Side-chain changes in a minibinder against an archaeal pyridoxamine 5'-phosphate oxidase family protein

A binder at this site must cover aliphatic and aromatic side chains while accommodating the charges and exposed backbone among them. The target is a pyridoxamine 5'-phosphate oxidase family protein from Candidatus Bathyarchaeota archaeon, and the binder has 88 residues. All structures and binding outcomes here are predictions, with no measurements behind them.

Target sequence: MCAEDMSLADVERFLCYARVGRLGVVLKNGTPYVVPAGFGYSDCKVFFHTCSKGLKIDALRRNANVRFEVDEALSDASMFKSVILFSKAEIISDKEEMIPYLQKLIDKYCVSENFDAYMNKPGRNREKELEAVRIVTITPSKVTSKKYVL

Starting binder and initial lead: GESEEDMDEEEIEAELRELERDLKEQFRASGIDADGLVSEAFDAVRSGDEERFNRAKSELLRANKGFNFFIYYLLDRAAEILYIVINS

Computed backbone of the complex, before any changes:
């Protein structure tokens, strides 16, 4: 039983390669709402895209306090690690400001293409799609972490 | 409560039809025939069947060549409507 805090360098390395985290928000009635989110990490912040309308974005506009959790476990249980980010989330709505973040997400999750090429495909509508999404950034005020190795 | 919880059945169905149409169009534009799988996902939303929805979503994401973020938006919005249906 060897649970230890991770070094800052190990936390940042983990956030760079991990692909899915969990966003926790507080709904209007005070109830927690937790969803998975594909995310990017750079410049000491986590970022992801979300719908411009709906439960998550309404909750964030009402109460920006969030937790963002990332974990990994090997299938044989020989290693487990987790990181929790404590933050007030920020919402980016400006299209030109969102594009660099969308580019980073494309680079992490897709075959690397510049944003213009990514949008210049059949069935894509740049204006409609940019209006439908928001970027949420999480610059942590506090980070907790644990790593367990057999 | 949330403003989304005030949607009546007609408003929910109208949005589901629009999302379903858009999602089918995204796959068709990519040369992928996913009509049946998309229909299954949205039938699951209408019936409040979370497990069925998650299975269809997983298959649709595997078919999403190039990780089109608009497809993620459409599925994410569908999942929120499912949450509303289940908790109504």
């Amino acid at each position: 039983m060897c649970a230890e805090d991770m070094s800052l360098a190990d936390v940042e390395r983990f956030l760079c390669y991990a692909r899915v985290g969990r966003l926790g928000v507080v709904l209007k009635n005070g109830t927690p709402y937790v969803v998975p989110a594909g995310f990017g990490y750079s410049d000491c912040k986590v970022f992801f895209h979300t719908c411009s309308k709906g439960l998550k974005i309404d909750a964030l506009r009402r109460n920006a306090n969030v937790r963002f959790e990332v974990d990994e476990a090997l299938s044989d249980a020989s290693m487990f690690k987790s990181v929790i980010l404590f933050s007030k989330a920020e919402i980016i709505s400006d299209k030109e400001e969102m594009i660099p973040y969308l580019q980073k997400l494309i680079d992490k999750y897709c075959v690397s293409e510049n944003f213009d090429a990514y949008m210049n495909k059949p069935g894509r509508n740049r204006e409609k799609e940019l209006e439908a999404v928001r970027i949420v950034t999480i610059t942590p005020s506090k980070v907790t972490s644990k790593k367990y190795v057999l | 409560g949330e403003s989304e919880e005030d949607m009546d059945e007609e408003e929910i169905e109208a949005e589901l039809r629009e999302l379903e149409r858009d999602l089918k169009e995204q796959f068709r534009a990519s040369g992928i025939d996913a009509d049946g799988l998309v229909s299954e996902a949205f039938d699951a939303v209408r019936s409040g069947d979370e497990e069925r929805f998650n299975r269809a979503k997983s298959e649709l994401l595997r078919a999403n060549k190039g990780f089109n973020f608009f497809i993620y938006y459409l599925l994410d919005r569908a999942a929120e409507i499912l949450y509303i249906v289940i908790n109504s």

The first mutant is G66W/E80Y. The binder's loop residue Gly66 grazes target Cys110 and Tyr118, while Glu80 in helix 4 hydrogen-bonds to the backbone of target Leu55 and Lys56 and pairs with the Lys56 charge. In this model, the changes appear to leave the binder far worse at binding. Trp66 gains a backbone hydrogen bond to Tyr118, but Tyr80 merely rests on Leu55, the binder shifts, and helix 1 loses polar contacts. Removing the carboxylate is a plausible cause, though neither change is isolated.

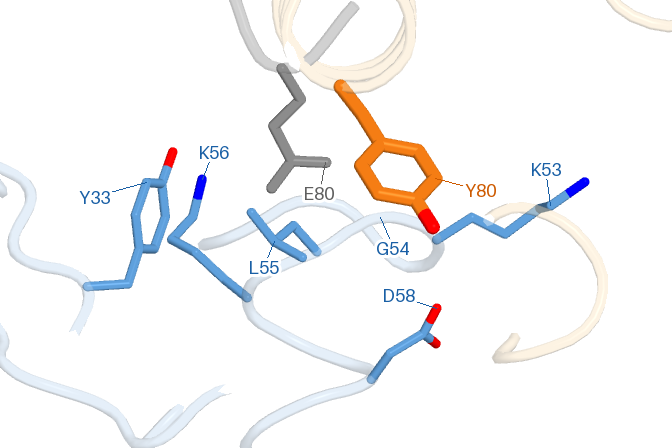
E80Y, with the old side chain gray, the new one orange, and target residues including Gly54, Leu55 and Lys56 blue. Each close-up shows one of several predicted models, with close polar atoms joined by dashes; the discussion ignores those that don't recur across predictions.

G66W/F69H combines the same loop change with replacement of Phe69 in helix 4, which lies among target His49, Leu102, Phe115, Tyr118, Met119, Glu129 and Val133. Affinity is estimated to be far lower than that of the current lead. Trp66 makes only glancing contact. His69 hydrogen-bonds to target Tyr118 and Arg124 but gives up much nonpolar packing, a trade that probably suits this pocket poorly, although Trp66 may share responsibility.

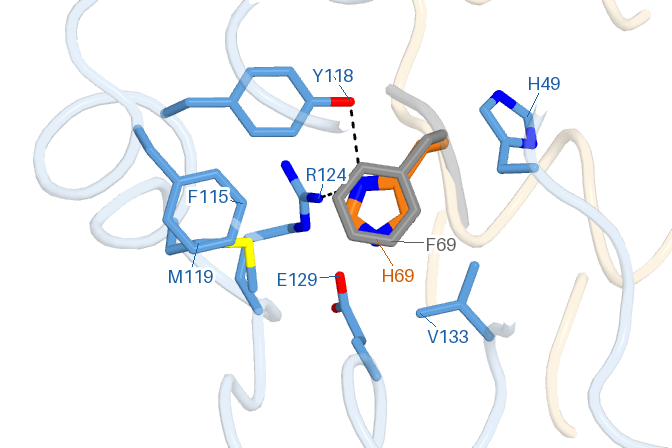
F69H with target His49, Phe115, Tyr118, Met119 and Arg124.

Y73E replaces a helix 4 tyrosine lying against target Cys51 and Ala132. Modelled in complex, the mutant seems about as strong a binder as the current lead, which stays. Glu73 hydrogen-bonds to target His49 and the backbone of Thr50 and Cys51, perhaps just repaying the cost of stripping water from a carboxylate.

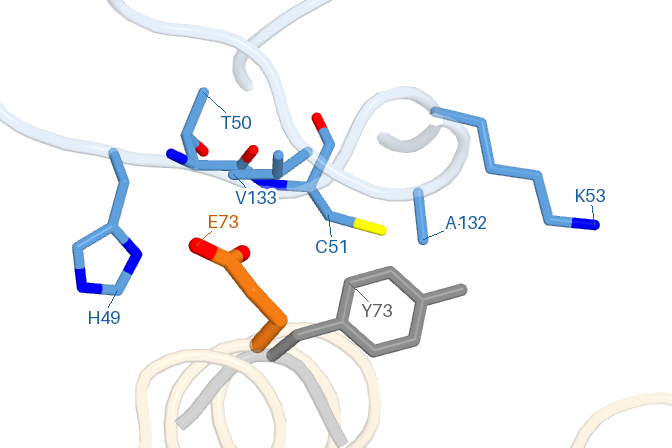
Y73E with target His49, Thr50, Cys51 and Ala132.

F67Y adds a hydroxyl to a binder loop ring that touches target Tyr109 and Cys110. The mutant is predicted to engage the target more tightly and becomes the current lead. Tyr67 hydrogen-bonds to target His49 and lies against Leu105, Ile106 and Tyr109. The hydroxyl likely helps by finding a polar partner while the ring stays packed.

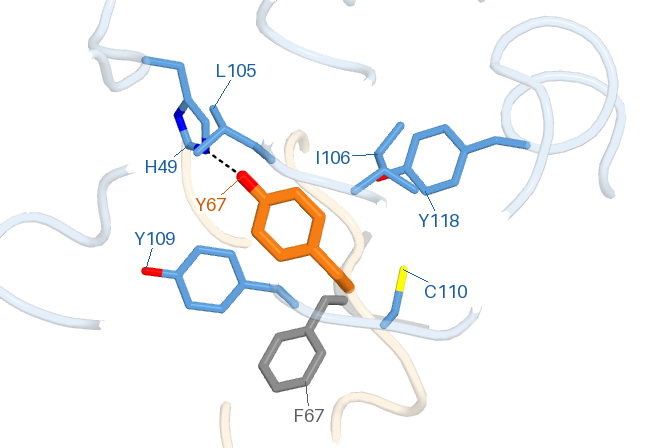
F67Y with target His49, Leu105, Ile106 and Tyr109.

S3A/N68H alters the binder's loop residues Ser3, which has no lasting contact, and Asn68, which hydrogen-bonds to target Arg124. The pair is expected to leave the binder less able to bind. His68 keeps that bond and Ala3 remains free, so their own contacts do not explain the decline. Indirect losses, including the backbone bond from binder Tyr67 to target Tyr118, may contribute.

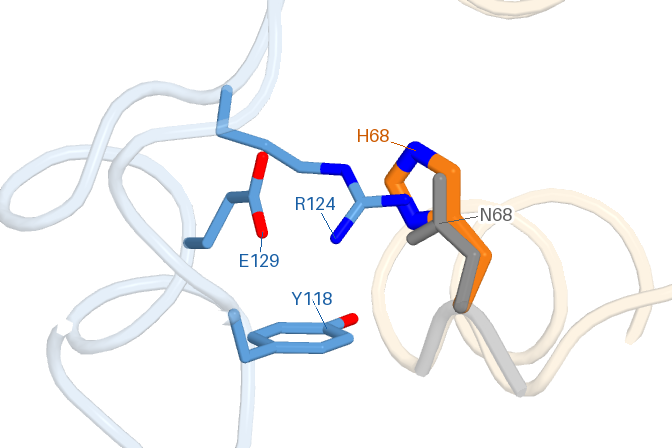
N68H with target Tyr118, Arg124 and Glu129.

S3A/Y73I joins the same alanine to a change at Tyr73, which now touches target Cys51, Ala132 and Val133. In predicted binding, this set outperforms the current lead, and both changes carry forward. Ala3 meets target Lys28, and Ile73 fits against target His49, Thr50, Cys51 and Val133. A branched nonpolar side chain may suit these strands, but the credit cannot be divided.

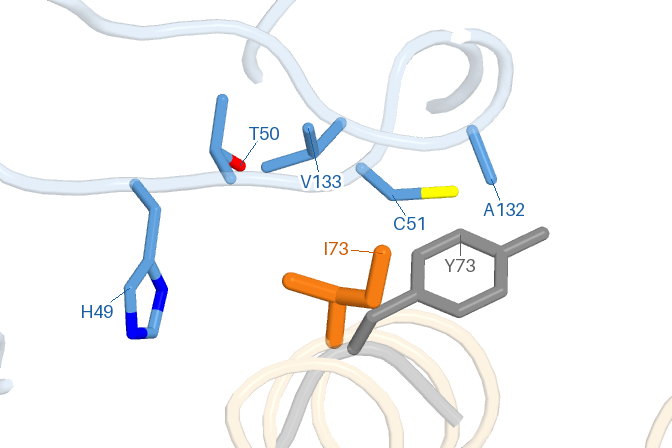
Y73I with target His49, Thr50, Cys51 and Val133.

F70Y modifies a helix 4 ring resting on target Glu129. In this model, it leaves binding about the same and is not kept. Tyr70 touches the same residue, and its hydroxyl apparently finds no partner.

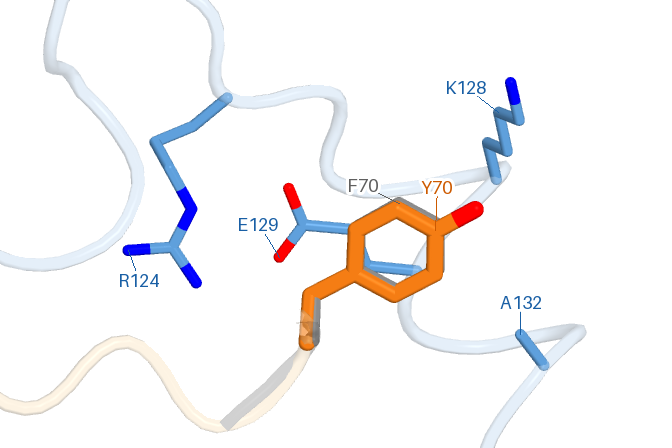
F70Y with target Lys128, Glu129 and Ala132.

E4Y/E15Q replaces Glu4, a binder loop residue touching target Leu55, and Glu15 in helix 1, which forms a salt bridge with target Lys53. Estimated affinity falls far below that of the current lead. Tyr4 adds a hydrogen bond to the target's Gly54 backbone, but Gln15 disengages and binder Gln26 loses its bond to target Gly123. Losing the salt bridge may loosen helix 1, though the bulky tyrosine could also matter.

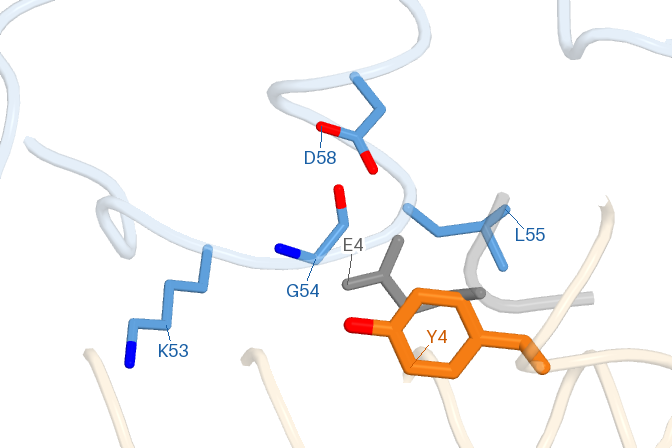
E4Y with target Lys53, Gly54, Leu55 and Asp58.

Q26S/D76L changes Gln26 in helix 1, which hydrogen-bonds to the target's Gly123 backbone, and Asp76 in helix 4, which bonds to target Thr50 and pairs with Lys56. The modelled mutant seems a far weaker binder. It cannot be placed reliably on the target, so its contacts are unknown. Serine is shorter and leucine nonpolar, so both helices may lose polar anchors.

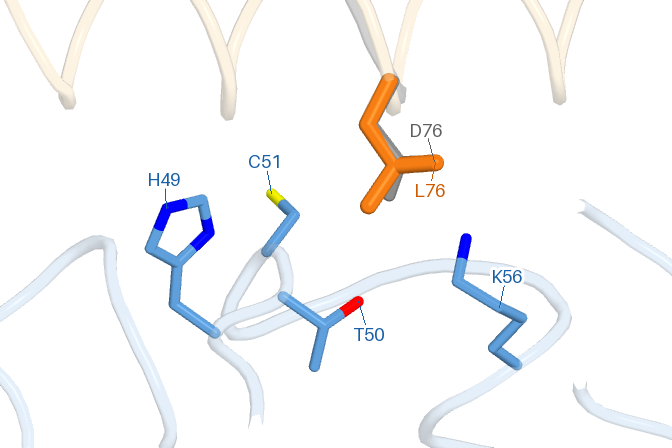
D76L laid onto the earlier design's pose, with target His49, Thr50, Cys51 and Lys56.

E15D/Y67W shortens the acid paired with target Lys53 and enlarges the ring hydrogen-bonded to target His49. This binder is predicted to engage about as tightly as the current lead, which is retained. Asp15 keeps the salt bridge, while Trp67 loses the His49 bond but lies against target His49, Ile106, Tyr109, Cys110 and Tyr118. Both positions seem to tolerate similar chemistry, although opposing effects could cancel.

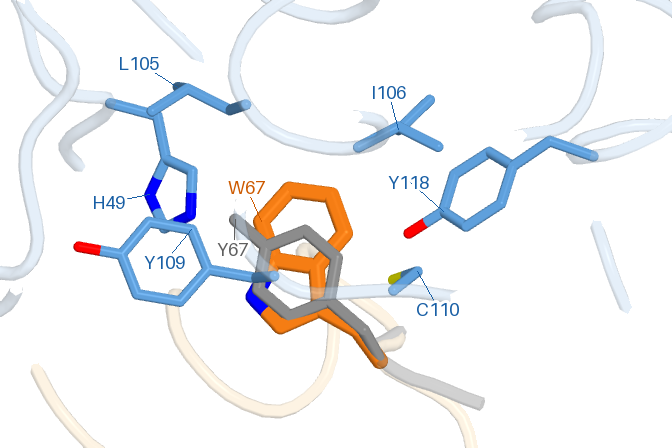
Y67W with target His49, Ile106, Tyr109 and Tyr118.

E4L/R77Y replaces binder Glu4, beside target Leu55, and Arg77 in helix 4, which lies over target Cys51 and Gly54. The pair is expected to leave the binder better able to bind, and it becomes the current lead. Leu4 covers Gly54 and Leu55, with its backbone bonded to target Asp58, and Tyr77 extends to target Lys53. Binder Glu5 also gains a salt bridge with target Arg62. Broader packing around this target loop probably helps, though neither change is tested alone.

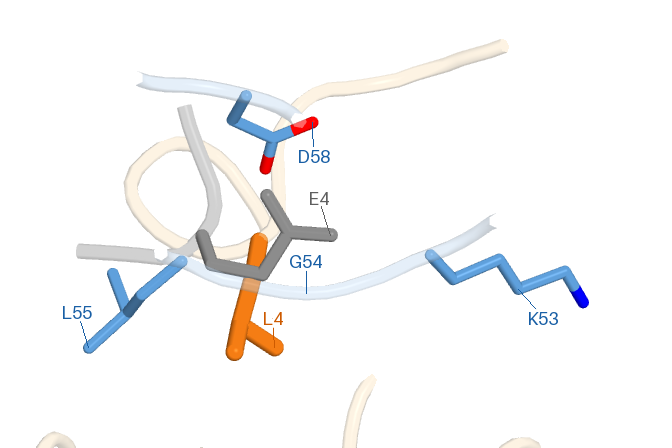
E4L with target Gly54, Leu55 and Asp58.

E5R/I73E reverses the charge of the binder's loop residue Glu5, which pairs with target Arg62 and bonds to the Lys28 backbone but sits near acidic Asp58. It also replaces Ile73, which contacts target His49, Thr50, Cys51, Ala132 and Val133. In computed binding, the set underperforms the current lead. Glu73 hydrogen-bonds to His49 and the Cys51 backbone, but Arg5 disengages and binder Leu4 leaves its site. Glutamate only matched tyrosine at position 73 earlier, so either change could be costly.

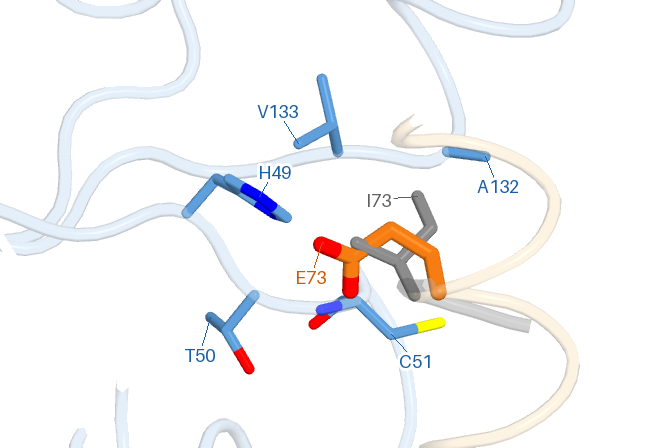
I73E with target His49, Thr50, Cys51 and Val133.

I84V trims a helix 4 side chain touching target Leu55. In this model, the binder appears little better or worse, and the current lead stands. Val84 still reaches Leu55, suggesting that the extra carbon contributes little.

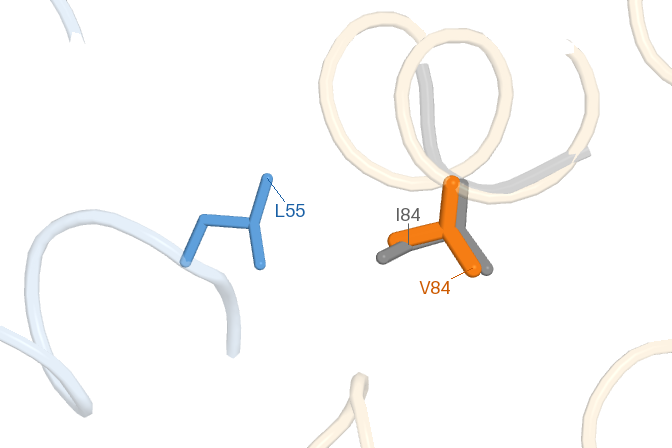
I84V with target Leu55.

F69K/F70R puts positive charges in place of binder Phe69, in the pocket lined by target Leu102, Met119 and Val133, and Phe70, against target Glu129 and Ala132. Affinity is estimated to be far below that of the current lead. Lys69 retains only target His49 and Tyr118, Arg70 only Glu129, and helix 1 loses polar contacts. Charge in a largely nonpolar pocket is a likely cause, although Arg70 may contribute.

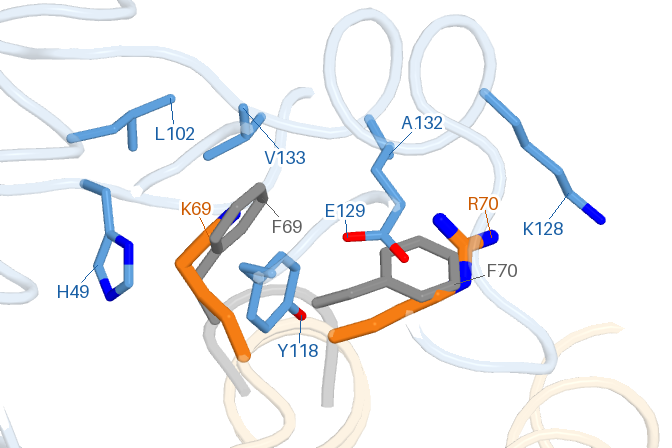
F69K/F70R with target Leu102, Tyr118, Glu129 and Val133.

Y67Q/F69H replaces the same pocket phenylalanine along with binder Tyr67, which bonds to target His49 and contacts Ile106, Tyr109, Cys110 and Tyr118. Modelled in complex, this is seemingly a far weaker binder. Gln67 only brushes Tyr118, and His69 misses target Leu102, Met119 and Val133. Lost hydrophobic packing would fit every mutant at position 69, though each carries a second change.

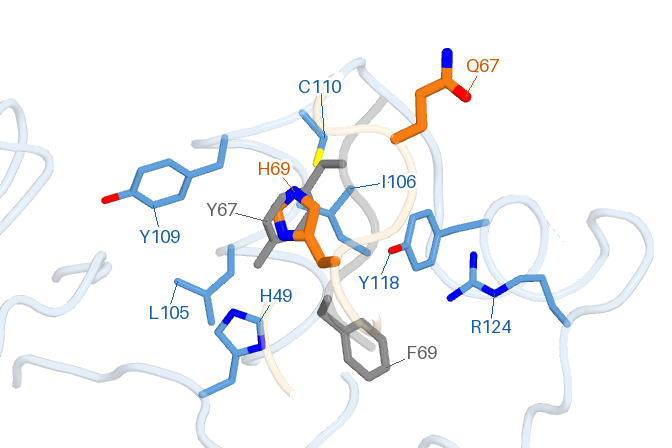
Y67Q/F69H with target His49, Ile106, Tyr109, Cys110 and Tyr118.

N68H alone replaces the binder asparagine bonded to target Arg124. The mutant is predicted to bind about as tightly as the current lead and is not adopted. His68 preserves the bond and also leans on the arginine. The earlier decline with S3A/N68H may therefore reflect that pairing or the different lead.

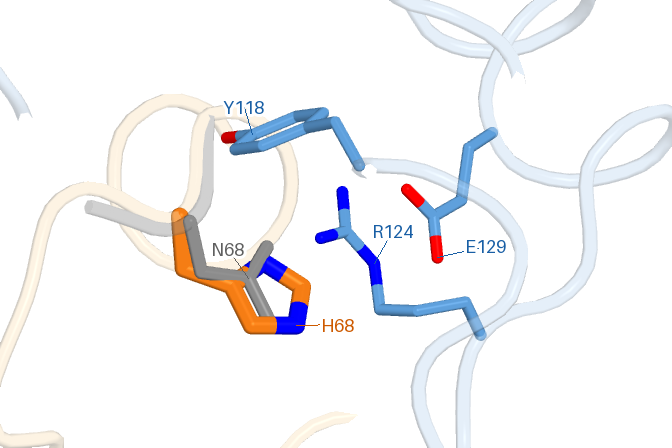
N68H with target Tyr118, Arg124 and Glu129.

E15K/I73V reverses the binder charge facing target Lys53 and shortens the isoleucine on the target's strands. The pair is expected to leave the binder less able to bind. Lys15 loses the salt bridge, and Val73 keeps target Thr50 and Cys51 but no longer reaches His49, Ala132 or Val133. Charge repulsion and thinner packing are both plausible causes.

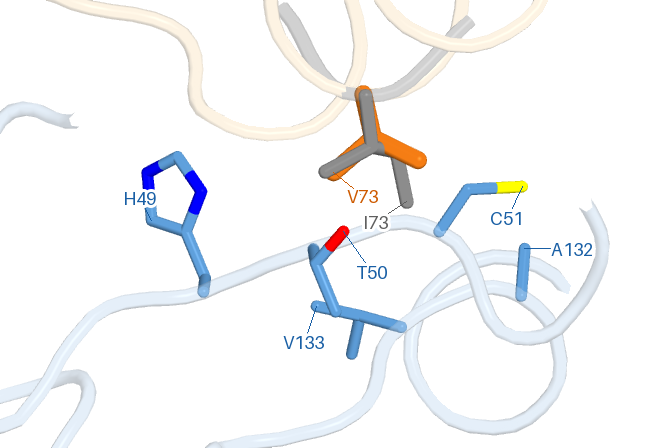
I73V with target His49, Thr50, Cys51, Ala132 and Val133.

F70Y is tried on the current lead, where Phe70 touches both Glu129 and Ala132 of the target. In predicted binding, it roughly matches that lead and is not kept. Tyr70 has the same neighbours, again suggesting that the hydroxyl adds little.

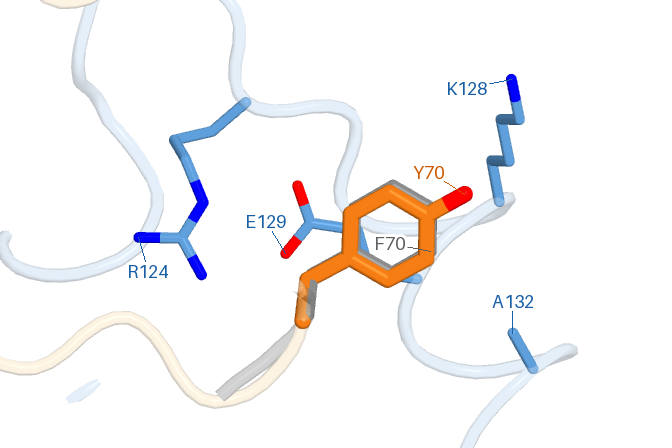
F70Y with target Arg124, Lys128, Glu129 and Ala132.

The best design overall carries S3A/E4L/F67Y/Y73I/R77Y. It is predicted to bind far better than the starting binder, with a confidently modelled interface.

Final sequence: GEALEDMDEEEIEAELRELERDLKEQFRASGIDADGLVSEAFDAVRSGDEERFNRAKSELLRANKGYNFFIYILLDYAAEILYIVINS

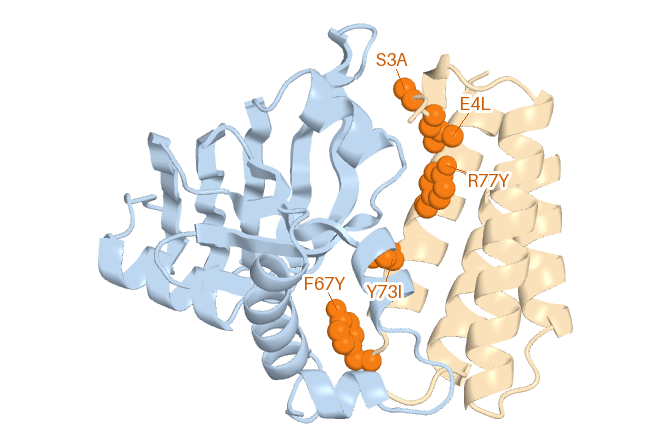
The final complex, with the target pale blue, the binder pale orange and side chains that differ from the start as orange spheres.

The predictions favor a binder with an aromatic and aliphatic centre. Phe69 fills the pocket around target Leu102, Met119 and Val133. Position 67 suits a large ring, with tyrosine bonding to target His49 and tryptophan apparently tolerated, while position 70 accepts phenylalanine or tyrosine. Isoleucine at 73, leucine at 4 and tyrosine at 77 extend the packing, and alanine at 3 accompanies them, although the support for each comes from paired changes.

Around this centre, the predictions favor keeping binder acids at 15, facing target Lys53, and at 76 and 80, facing target Lys56, together with glutamine at 26 to reach the target backbone. Histidine at 68 and valine at 84 are tolerated. Judging from paired changes, the things to avoid are polar or charged replacements for Phe69, loss of the ring at 67, a shorter side chain at 73, and removal or reversal of the acids that pair with the target's lysines and Arg62.